Reshaping a nanobody against a Photobacterium EAL domain

The surface this nanobody covers is a patch of helices and loops on an EAL domain-containing protein from Photobacterium. Aliphatic and aromatic side chains lie there among charged and polar ones, so a binder has both kinds of chemistry to accommodate.

The target, possibly one domain of a longer protein, is: MGTISNGLFLMCNQKSVITKKTIIDGLSHNLFINNYQPIYNVEDNSLNGVEVLLRFKSPYLGDISPEHFIASAERENLISELFFFSANQAIKDLNYNHRLKKISINISPSTLNVPYLYRWLRDKCKDNCIPNKNVTLEITENVEYIETKTSLENIEKLKLLGFGLSIDDFGTGYSSLSRLRAIPFTELKIDKMFIENITTNYSDRKIIEHLVDLTQSMGLQTVAEGIENLETYRIVKDLGVNLCQGYFFHKPMTIDDILNVSI

The starting nanobody is: QVQLQESGGGLVQPGGSLRLSCAASGFDFRGAQMYWVRQAPEKGLEWVSVIGPVGNFIYYADSVKGRFTVSRDNAKNTLYLQMNSLKPEDAAQYYCAKQRDGSYGDSSDVRGQGTQVTVSS

Here is the predicted structure of the unmutated complex.
């Protein structure tokens, strides 16, 4: 009770500063911007793709944490607007980029429930000459997935159109195996909580070994998050992980920086 | 109670224009994704357009793209559909609708009584 009230109060104050108007004004005044975190082929340390990371930068409020503005956008039913802004900008920013095989974009369950989402993505990729197979939608395990007719249609059509589907933060929630069975994922992201302890925690290493075996048998690619040093990189390489990202390679980059690296 | 009231329909010649309105009440219109759908006598319900709360997501059916423009006035809780270059095949009962499916699964569309658009040759 006491710990909840004090921490919740501070959290509520920050959330009340991030209002519906704040988000709408941010979109209208170009205060949202994409950063891009590089994703590397573990085999040869070459650039494979990027993860799109939306940022909210206000000259008056400072940099607003994604945790806060995403929570506010969910509460105010604006999270889909942020997705469409971020996805449209990423596809336009990275169009015709022949070096990148992957553009990974985070998507919420409520956005998966938008009618005709799959057509919107198809048209955006077509108009910007990006193959559908180069766009991957990341669905987090930590959010309760709600299966509706519309969301299931979007998922089925996205898969049929050749888009990637990634389960993010795998192993941090419940019902992970049920989601692997129900949704035709093409990729599994191994959460940094397992990666950060890989050098000292035998159980985490064995879990990763089994996840790699599972993904290989299911035809999925694996992505290791949170690679912060060379030793960790070497271990994930030895374990047969396909892709990786983390501060060992690069922190998230601006569009200008990623274009210089990828062109 | 969610209420949607369409207006602005009527009789128009091919190539003409109409502007439909949808007055909304009983819910937070400013946070809602809104739809236009239509129903012609020989067809089922056909999706026409969708607009997100802020307008970053706008999408049209191929049959109306380039001729119709969806918009909203959040201060007046009103959704609009500007229909230009109307064709006989656009003749239908037009409805505005709130969410076909909810974020929790078992949502239902809420739509108004509709407004009739007739395109005479």
């Amino acid at each position: 009770m006491g710990t909840i009230s004090n921490g919740l109060f501070l959290m509520c104050n920050q959330k009340s500063v991030i209002t519906k108007k704040t988000i709408i004004d941010g979109l209208s005044h170009n205060l949202f911007i994409n950063n891009y975190q590089p994703i590397y082929n573990v085999e040869d340390n070459s650039l494979n793709g990027v993860e799109v990371l939306l940022r909210f930068k206000s000259p008056y409020l400072g940099d607003i944490s994604p945790e806060h503005f995403i929570a506010s956008a969910e509460r105010e039913n604006l999270i889909s607007e942020l997705f469409f802004f971020s996805a449209n900008q990423a596809i336009k920013d990275l169009n015709y980029n022949h070096r990148l095989k992957k553009i990974s974009i985070n998507i919420s369950p409520s956005t998966l429930n938008v009618p005709y989402l799959y057509r919107w993505l198809r048209d955006k990729c077509k108009d910007n000459c990006i193959p559908n197979k180069n766009v991957t939608l990341e669905i987090t395990e930590n959010v309760e997935y709600i299966e509706t007719k519309t969301s299931l249609e979007n998922i089925e059509k996205l898969k049929l159109l050749g888009f990637g589907l990634s389960i993010d933060d795998f192993g941090t929630g419940y019902s992970s195996l049920s989601r692997l069975r129900a949704i035709p994922f093409t990729e599994l992201k191994i959460d940094k909580m397992f990666i950060e302890n890989i050098t000292t925690n035998y159980s985490d290493r064995k879990i990763i070994e089994h996840l790699v075996d599972l993904t290989q048998s299911m035809g999925l690619q694996t992505v290791a998050e949170g690679i912060e040093n060379l030793e960790t990189y070497r271990i994930v390489k030895d374990l047969g992980v396909n892709l990786c990202q983390g501060y060992f390679f690069h922190k998230p980059m601006t569009i200008d920086d990623i274009l210089n690296v990828s062109i | 109670q969610v209420q949607l009231q369409e207006s602005g329909g009527g009789l128009v010649q091919p190539g003409g224009s109409l502007r439909l309105s949808c007055a909304a009440s009983g819910f937070d219109f400013r946070g809602a994704q809104m739809y236009w759908v239509r129903q012609a006598p020989e067809k089922g319900l056909e999706w026409v357009s969708v607009i997100g709360p802020v307008g970053n997501f706008i999408y049209y059916a191929d049959s109306v793209k380039g001729r119709f423009t969806v918009s909203r006035d959040n201060a007046k809780n009103t959704l609009y559909l500007q229909m230009n270059s109307l064709k006989p095949e656009d003749a239908a009962q037009y409805y505005c609708a709130k969410q076909r499916d909810g974020s929790y699964g078992d949502s239902s569309d809420v739509r108004g009584q509709g407004t009739q658009v007739t395109v005479s040759s």

All the structures and binding effects described here come from computational prediction, with no laboratory measurement behind them. Residues are numbered sequentially along each chain, without an antibody numbering scheme.

At the start, the nanobody's second binding loop, CDR2, lies across target Ile24, Glu81, Phe84 and Trp120. CDR1 forms a salt bridge to target Lys20, and CDR3 reaches target Asn113 and Thr150. Each round makes substitutions in the best design so far, called the parent.

Round 1. Suppose G55P+F57R were present in CDR2. Would the nanobody be a poorer binder?

Result: Yes, a poorer one is predicted. In the parent, Gly55 grazes target Glu81, while Phe57 rests against target Phe84, Val114 and Trp120. The variant cannot be placed reliably. Arginine may suit those hydrophobic neighbours badly, or proline may strain the loop.

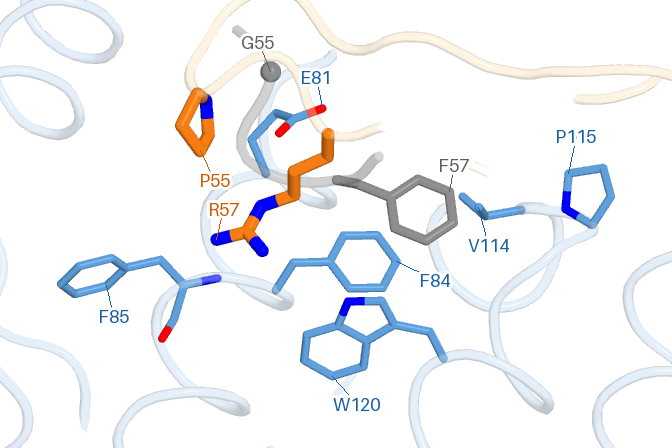
G55P+F57R near target Glu81, Phe84 and Trp120, with old side chains in gray, new ones in orange and target residues in blue. Each close-up shows one of several predicted models, with close polar atoms joined by dashes; the discussion ignores those that don't recur across predictions.

Round 2. Does V54F+Y104F give better affinity than the parent has?

Result: No, predicted affinity is poorer. Val54 in CDR2 sits against target Ile24, Leu27 and Glu81, and Tyr104 in CDR3 meets target Ile146. No dependable pose emerges for the variant, so crowding at 54 and the missing hydroxyl at 104 remain only possible causes.

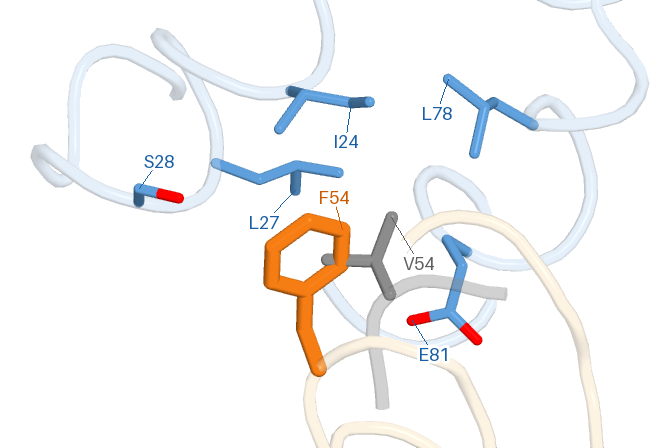
V54F beside target Ile24, Leu27 and Glu81.

Round 3. Does G52K+D101Q leave binding intact?

Result: No, it impairs modelled binding. Gly52 in CDR2 just reaches target Glu81, and Asp101 in CDR3 hydrogen-bonds to target Thr150. Lysine might complement the glutamate's charge but lack room, and glutamine could disturb the hydrogen bond. The variant's placement is too uncertain to tell.

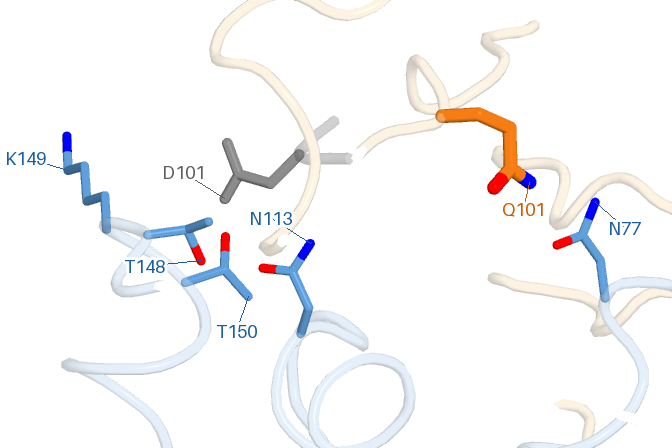
D101Q overlaid on the parent's pose, near target Asn113, Thr148 and Thr150.

Round 4. What does G52A+Y59K do to affinity for the target?

Result: It lowers predicted affinity. Tyr59 in CDR2 lies against target Arg119 and Trp120 and hydrogen-bonds to Asp123. Lysine gives up that ring and hydroxyl, while alanine adds a methyl near target Glu81. Either could matter, and there is no trustworthy new pose to inspect.

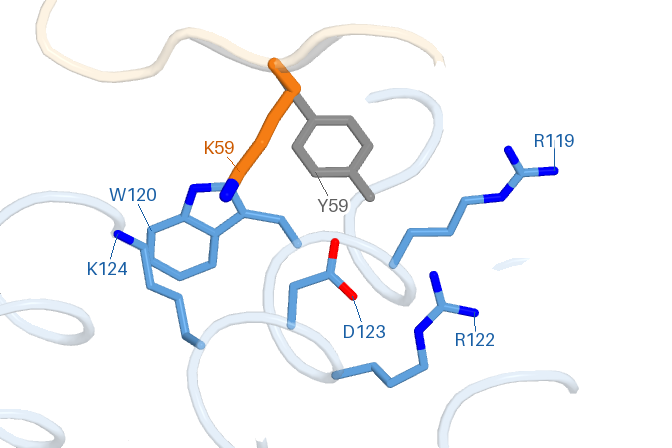
Y59K overlaid on the parent's pose, near target Arg119, Trp120 and Asp123.

Round 5. Is the nanobody improved by P53V+S107Y?

Result: It appears so, with a large predicted gain, and this becomes the parent. In CDR2, Val53 keeps proline's contacts with target Leu78 and Glu81, adds Ile24 and makes a backbone hydrogen bond to Glu81. Unlike proline, valine has a backbone NH to donate. In CDR3, Tyr107 meets target Pro115, where serine had no steady partner.

The whole pose shifts, bringing binder Val50 and Phe57 against target Tyr116 and taking binder Tyr35 off target Pro115. Neither substitution can claim the gain alone.

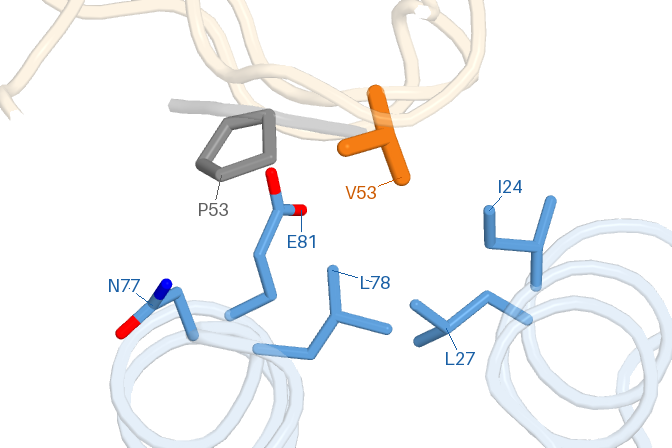
P53V beside target Ile24, Leu78 and Glu81.

Round 6. Suppose CDR2 carried F57I+Y59I. Would binding be poorer?

Result: Yes, it is predicted to be poorer. Binder Phe57 touches target Phe84, Tyr116 and Trp120, whereas Ile57 keeps only Phe84. Binder Ile59 reaches all three but lacks tyrosine's hydrogen bonds to target Asp123 and the backbone of Arg119 and Trp120. Hydrophobic character alone seems insufficient for this pair.

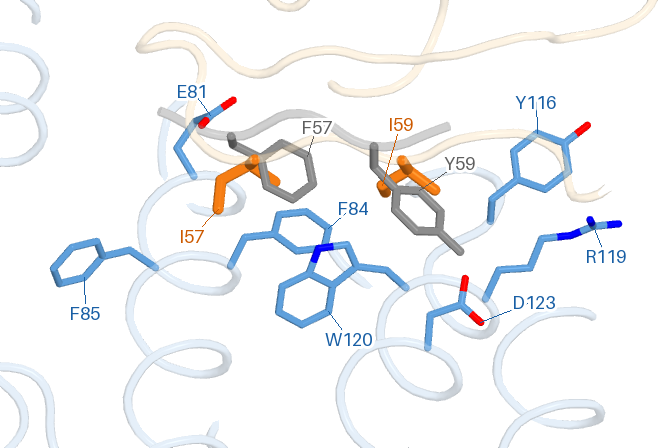
F57I+Y59I among target Phe84, Tyr116, Trp120 and Asp123.

Round 7. Does V54A+Y104G give higher affinity than the parent's?

Result: Yes, computed affinity is higher, and both substitutions carry forward. Binder Val54 touches target Leu27 and Ser28, and alanine keeps Ser28. Binder Tyr104 lies against target Pro109, Ser110 and Asn113, while glycine only brushes Ser110. These reduced contacts do not explain the gain, though smaller residues may let the loops settle more easily.

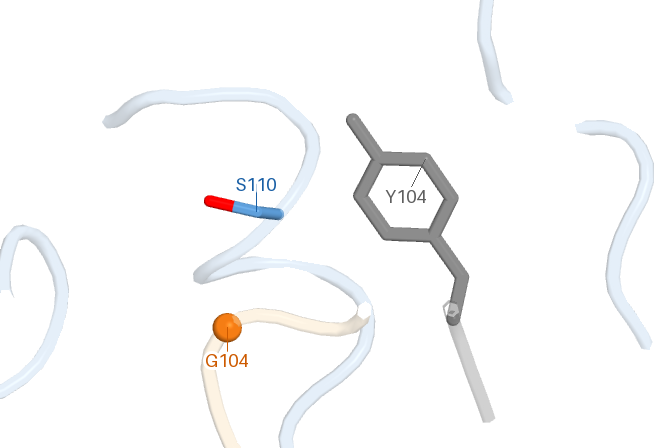
Y104G near target Ser110, with the earlier binder overlaid on the variant's pose.

Round 8. Does R100S in CDR3 leave binding intact?

Result: Yes, predicted binding is essentially untouched, and the parent stays. Binder Arg100 only skims target Asn77, and serine finds no consistent contact, so there is probably little to lose here.

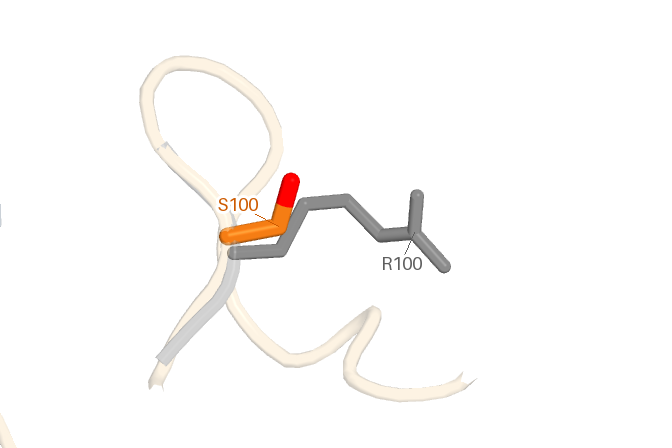
R100S, with no target residue close enough to draw.

Round 9. What does S108F do to affinity?

Result: It raises predicted affinity and joins the parent. Ser108 in CDR3 has no steady target contact, but phenylalanine rests on target Pro115. Aromatic faces pair well with proline rings, which plausibly explains the gain. Binder Tyr107 also picks up target Asn113 and Val114, and binder Asp28 forms a salt bridge with target Lys20, although binder Gly102 loses a backbone hydrogen bond to target Asn77.

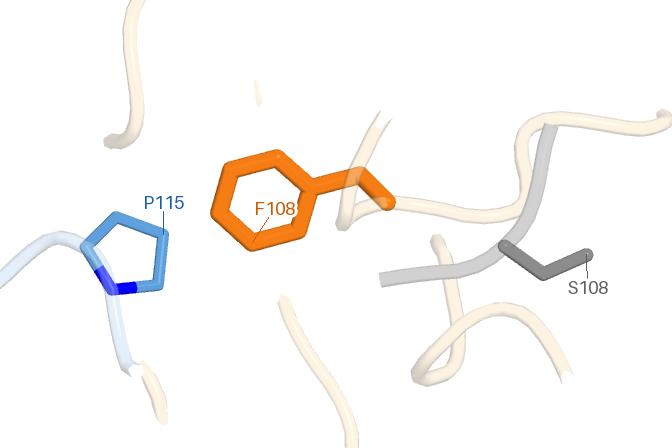
S108F beside target Pro115.

Round 10. Is the nanobody improved by G31W+Y107A?

Result: It appears not; predicted binding worsens sharply. In CDR1, Trp31 presses against target Lys20, Lys21 and Ile24, a helix that glycine only grazes, and binder Asp28 loses its salt bridge. Binder Ala107 keeps target Pro115 but gives up Asn113 and Val114. Both crowding in CDR1 and thinner coverage by CDR3 could contribute.

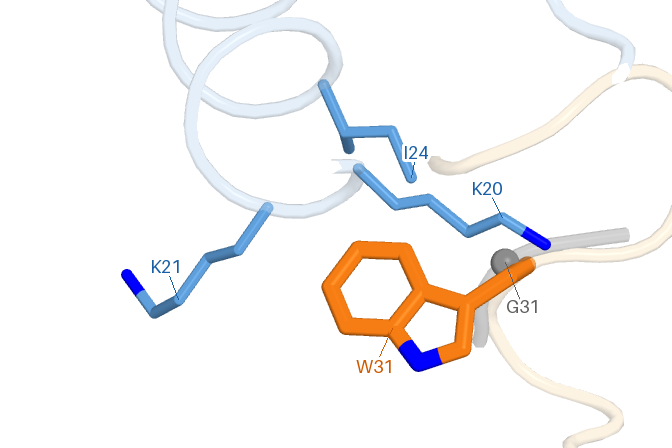
G31W beside target Lys20, Lys21 and Ile24.

Round 11. Suppose F57M+Y59R were present. Would the nanobody bind less well?

Result: Yes, far less well in the prediction. The parent's two CDR2 rings together cover target Phe84, Tyr116, Arg119 and Trp120, and the variant has no reliable pose. Flexible chains probably replace those flat surfaces poorly, even though arginine could in principle pair with target Asp123.

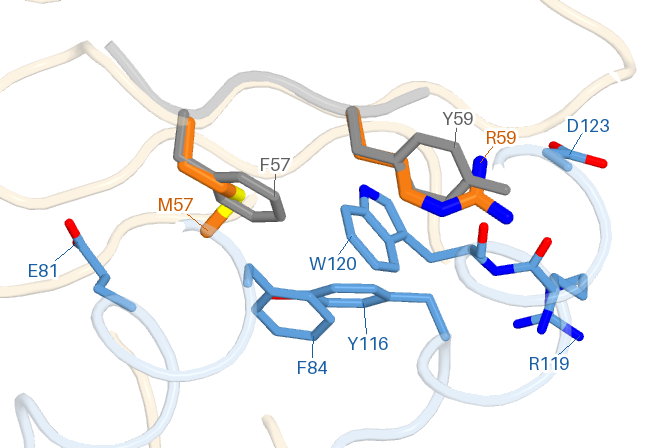
F57M+Y59R overlaid on the parent's pose, near target Phe84, Tyr116, Trp120 and Asp123.

Round 12. Does Y107L+F108W in CDR3 give better affinity than the parent has?

Result: No, modelled affinity is poorer. Leucine retains tyrosine's contacts with target Val114 and Pro115 but loses Asn113, and tryptophan, like phenylalanine, meets only Pro115. Binder Gln99 gains a hydrogen bond to the backbone of target Asn77, while the salt bridge to target Lys20 disappears. The parent's pair seems to fit this target loop better.

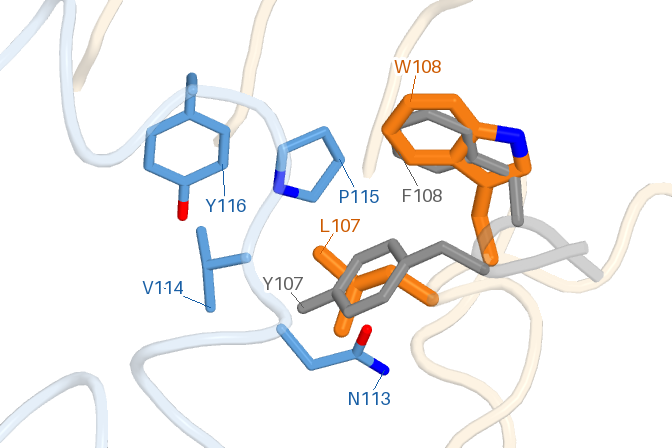
Y107L+F108W beside target Asn113, Val114 and Pro115.

Round 13. Does S103Y leave binding intact?

Result: Yes, predicted binding is about the same, and the parent is kept. Ser103 in CDR3 hardly reaches target Thr148, while tyrosine lies against target Asn113, Ile146 and Thr148. The contacts do not reveal why this extra coverage brings no benefit.

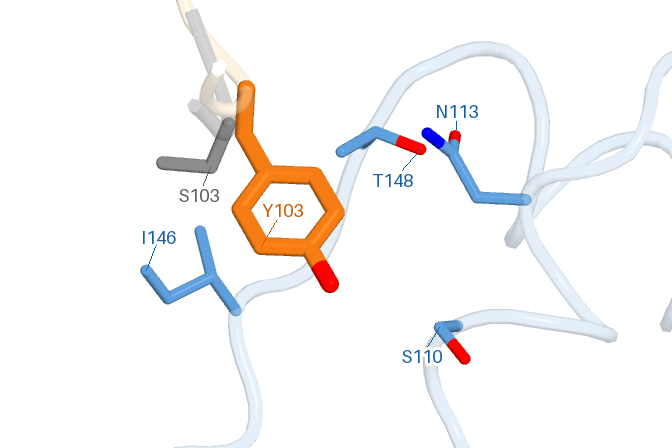
S103Y near target Asn113, Ile146 and Thr148.

Round 14. What does G52R in CDR2 do to affinity?

Result: It greatly lowers predicted affinity. Where glycine only brushes target Glu81, arginine forms a salt bridge with it, touches target Ser80 and Phe84, and hydrogen-bonds to target Tyr116. However, binder Val53 loses target Leu78, and binder Ala54 loses target Ser28. The side chain may wedge CDR2 out of place, which would also fit the poorer results for the pairs containing lysine or alanine here.

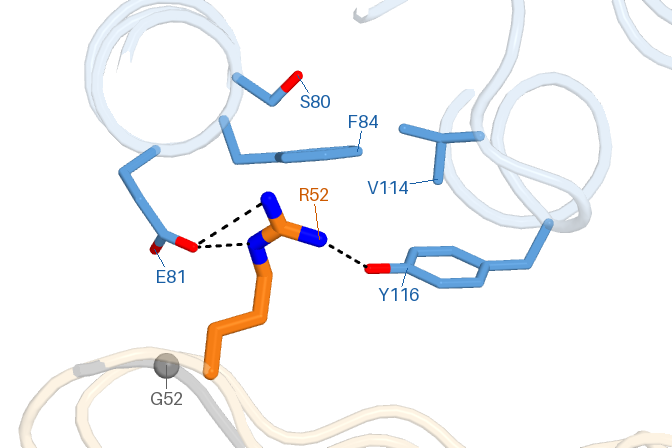
G52R among target Ser80, Glu81, Phe84 and Tyr116.

Round 15. Is the nanobody improved by G31W+V53Y?

Result: It appears not; modelled binding is far worse. Binder Val53 nestles among target Ile24, Leu78 and Glu81, with binder Gly31 lightly touching the surface nearby. In the variant the pose shifts, neither new ring has a steady target contact, and the salt bridge to target Lys20 is lost. One or both rings are probably too large for this site.

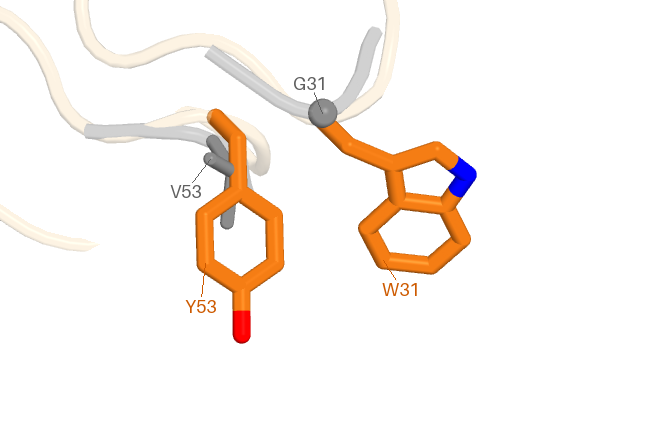
G31W+V53Y, with the earlier binder overlaid on the variant's pose and no target residue close enough to draw.

The best design is the parent from round 9, carrying P53V+V54A+Y104G+S107Y+S108F. It has a confidently modelled interface and is predicted to bind far better than the start.

Its sequence is: QVQLQESGGGLVQPGGSLRLSCAASGFDFRGAQMYWVRQAPEKGLEWVSVIGVAGNFIYYADSVKGRFTVSRDNAKNTLYLQMNSLKPEDAAQYYCAKQRDGSGGDYFDVRGQGTQVTVSS

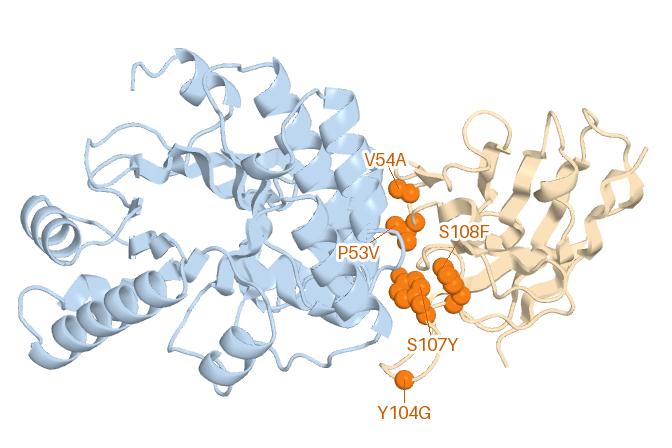
The final complex, with the target in pale blue, the binder in pale orange and side chains that differ from the start as orange spheres.

For this target, the predictions favor two aromatic pairs. Binder Phe57 and Tyr59 cover target Phe84, Tyr116 and Trp120, with the tyrosine hydrogen-bonding to Asp123. Binder Tyr107 and Phe108 cover the target loop around Pro115, although Phe108 is the only retained substitution whose benefit is tested alone.

Near target Ile24, Ser28 and Glu81, they favor compact binder residues: glycine at 52, valine at 53 and alanine at 54. Salt bridges complete the modelled interface, joining binder Asp28, Asp62 and Lys65 to target Lys20, Arg122 and Asp123, respectively. Binder positions 100 and 103 tolerate the substitutions tried, and 104 can do without its ring.

The predictions argue against replacing the rings at binder positions 57 and 59, and against adding bulk at 52, even when it brings a salt bridge. Paired substitutions suggest the same caution about large rings at 31, 53 and 54.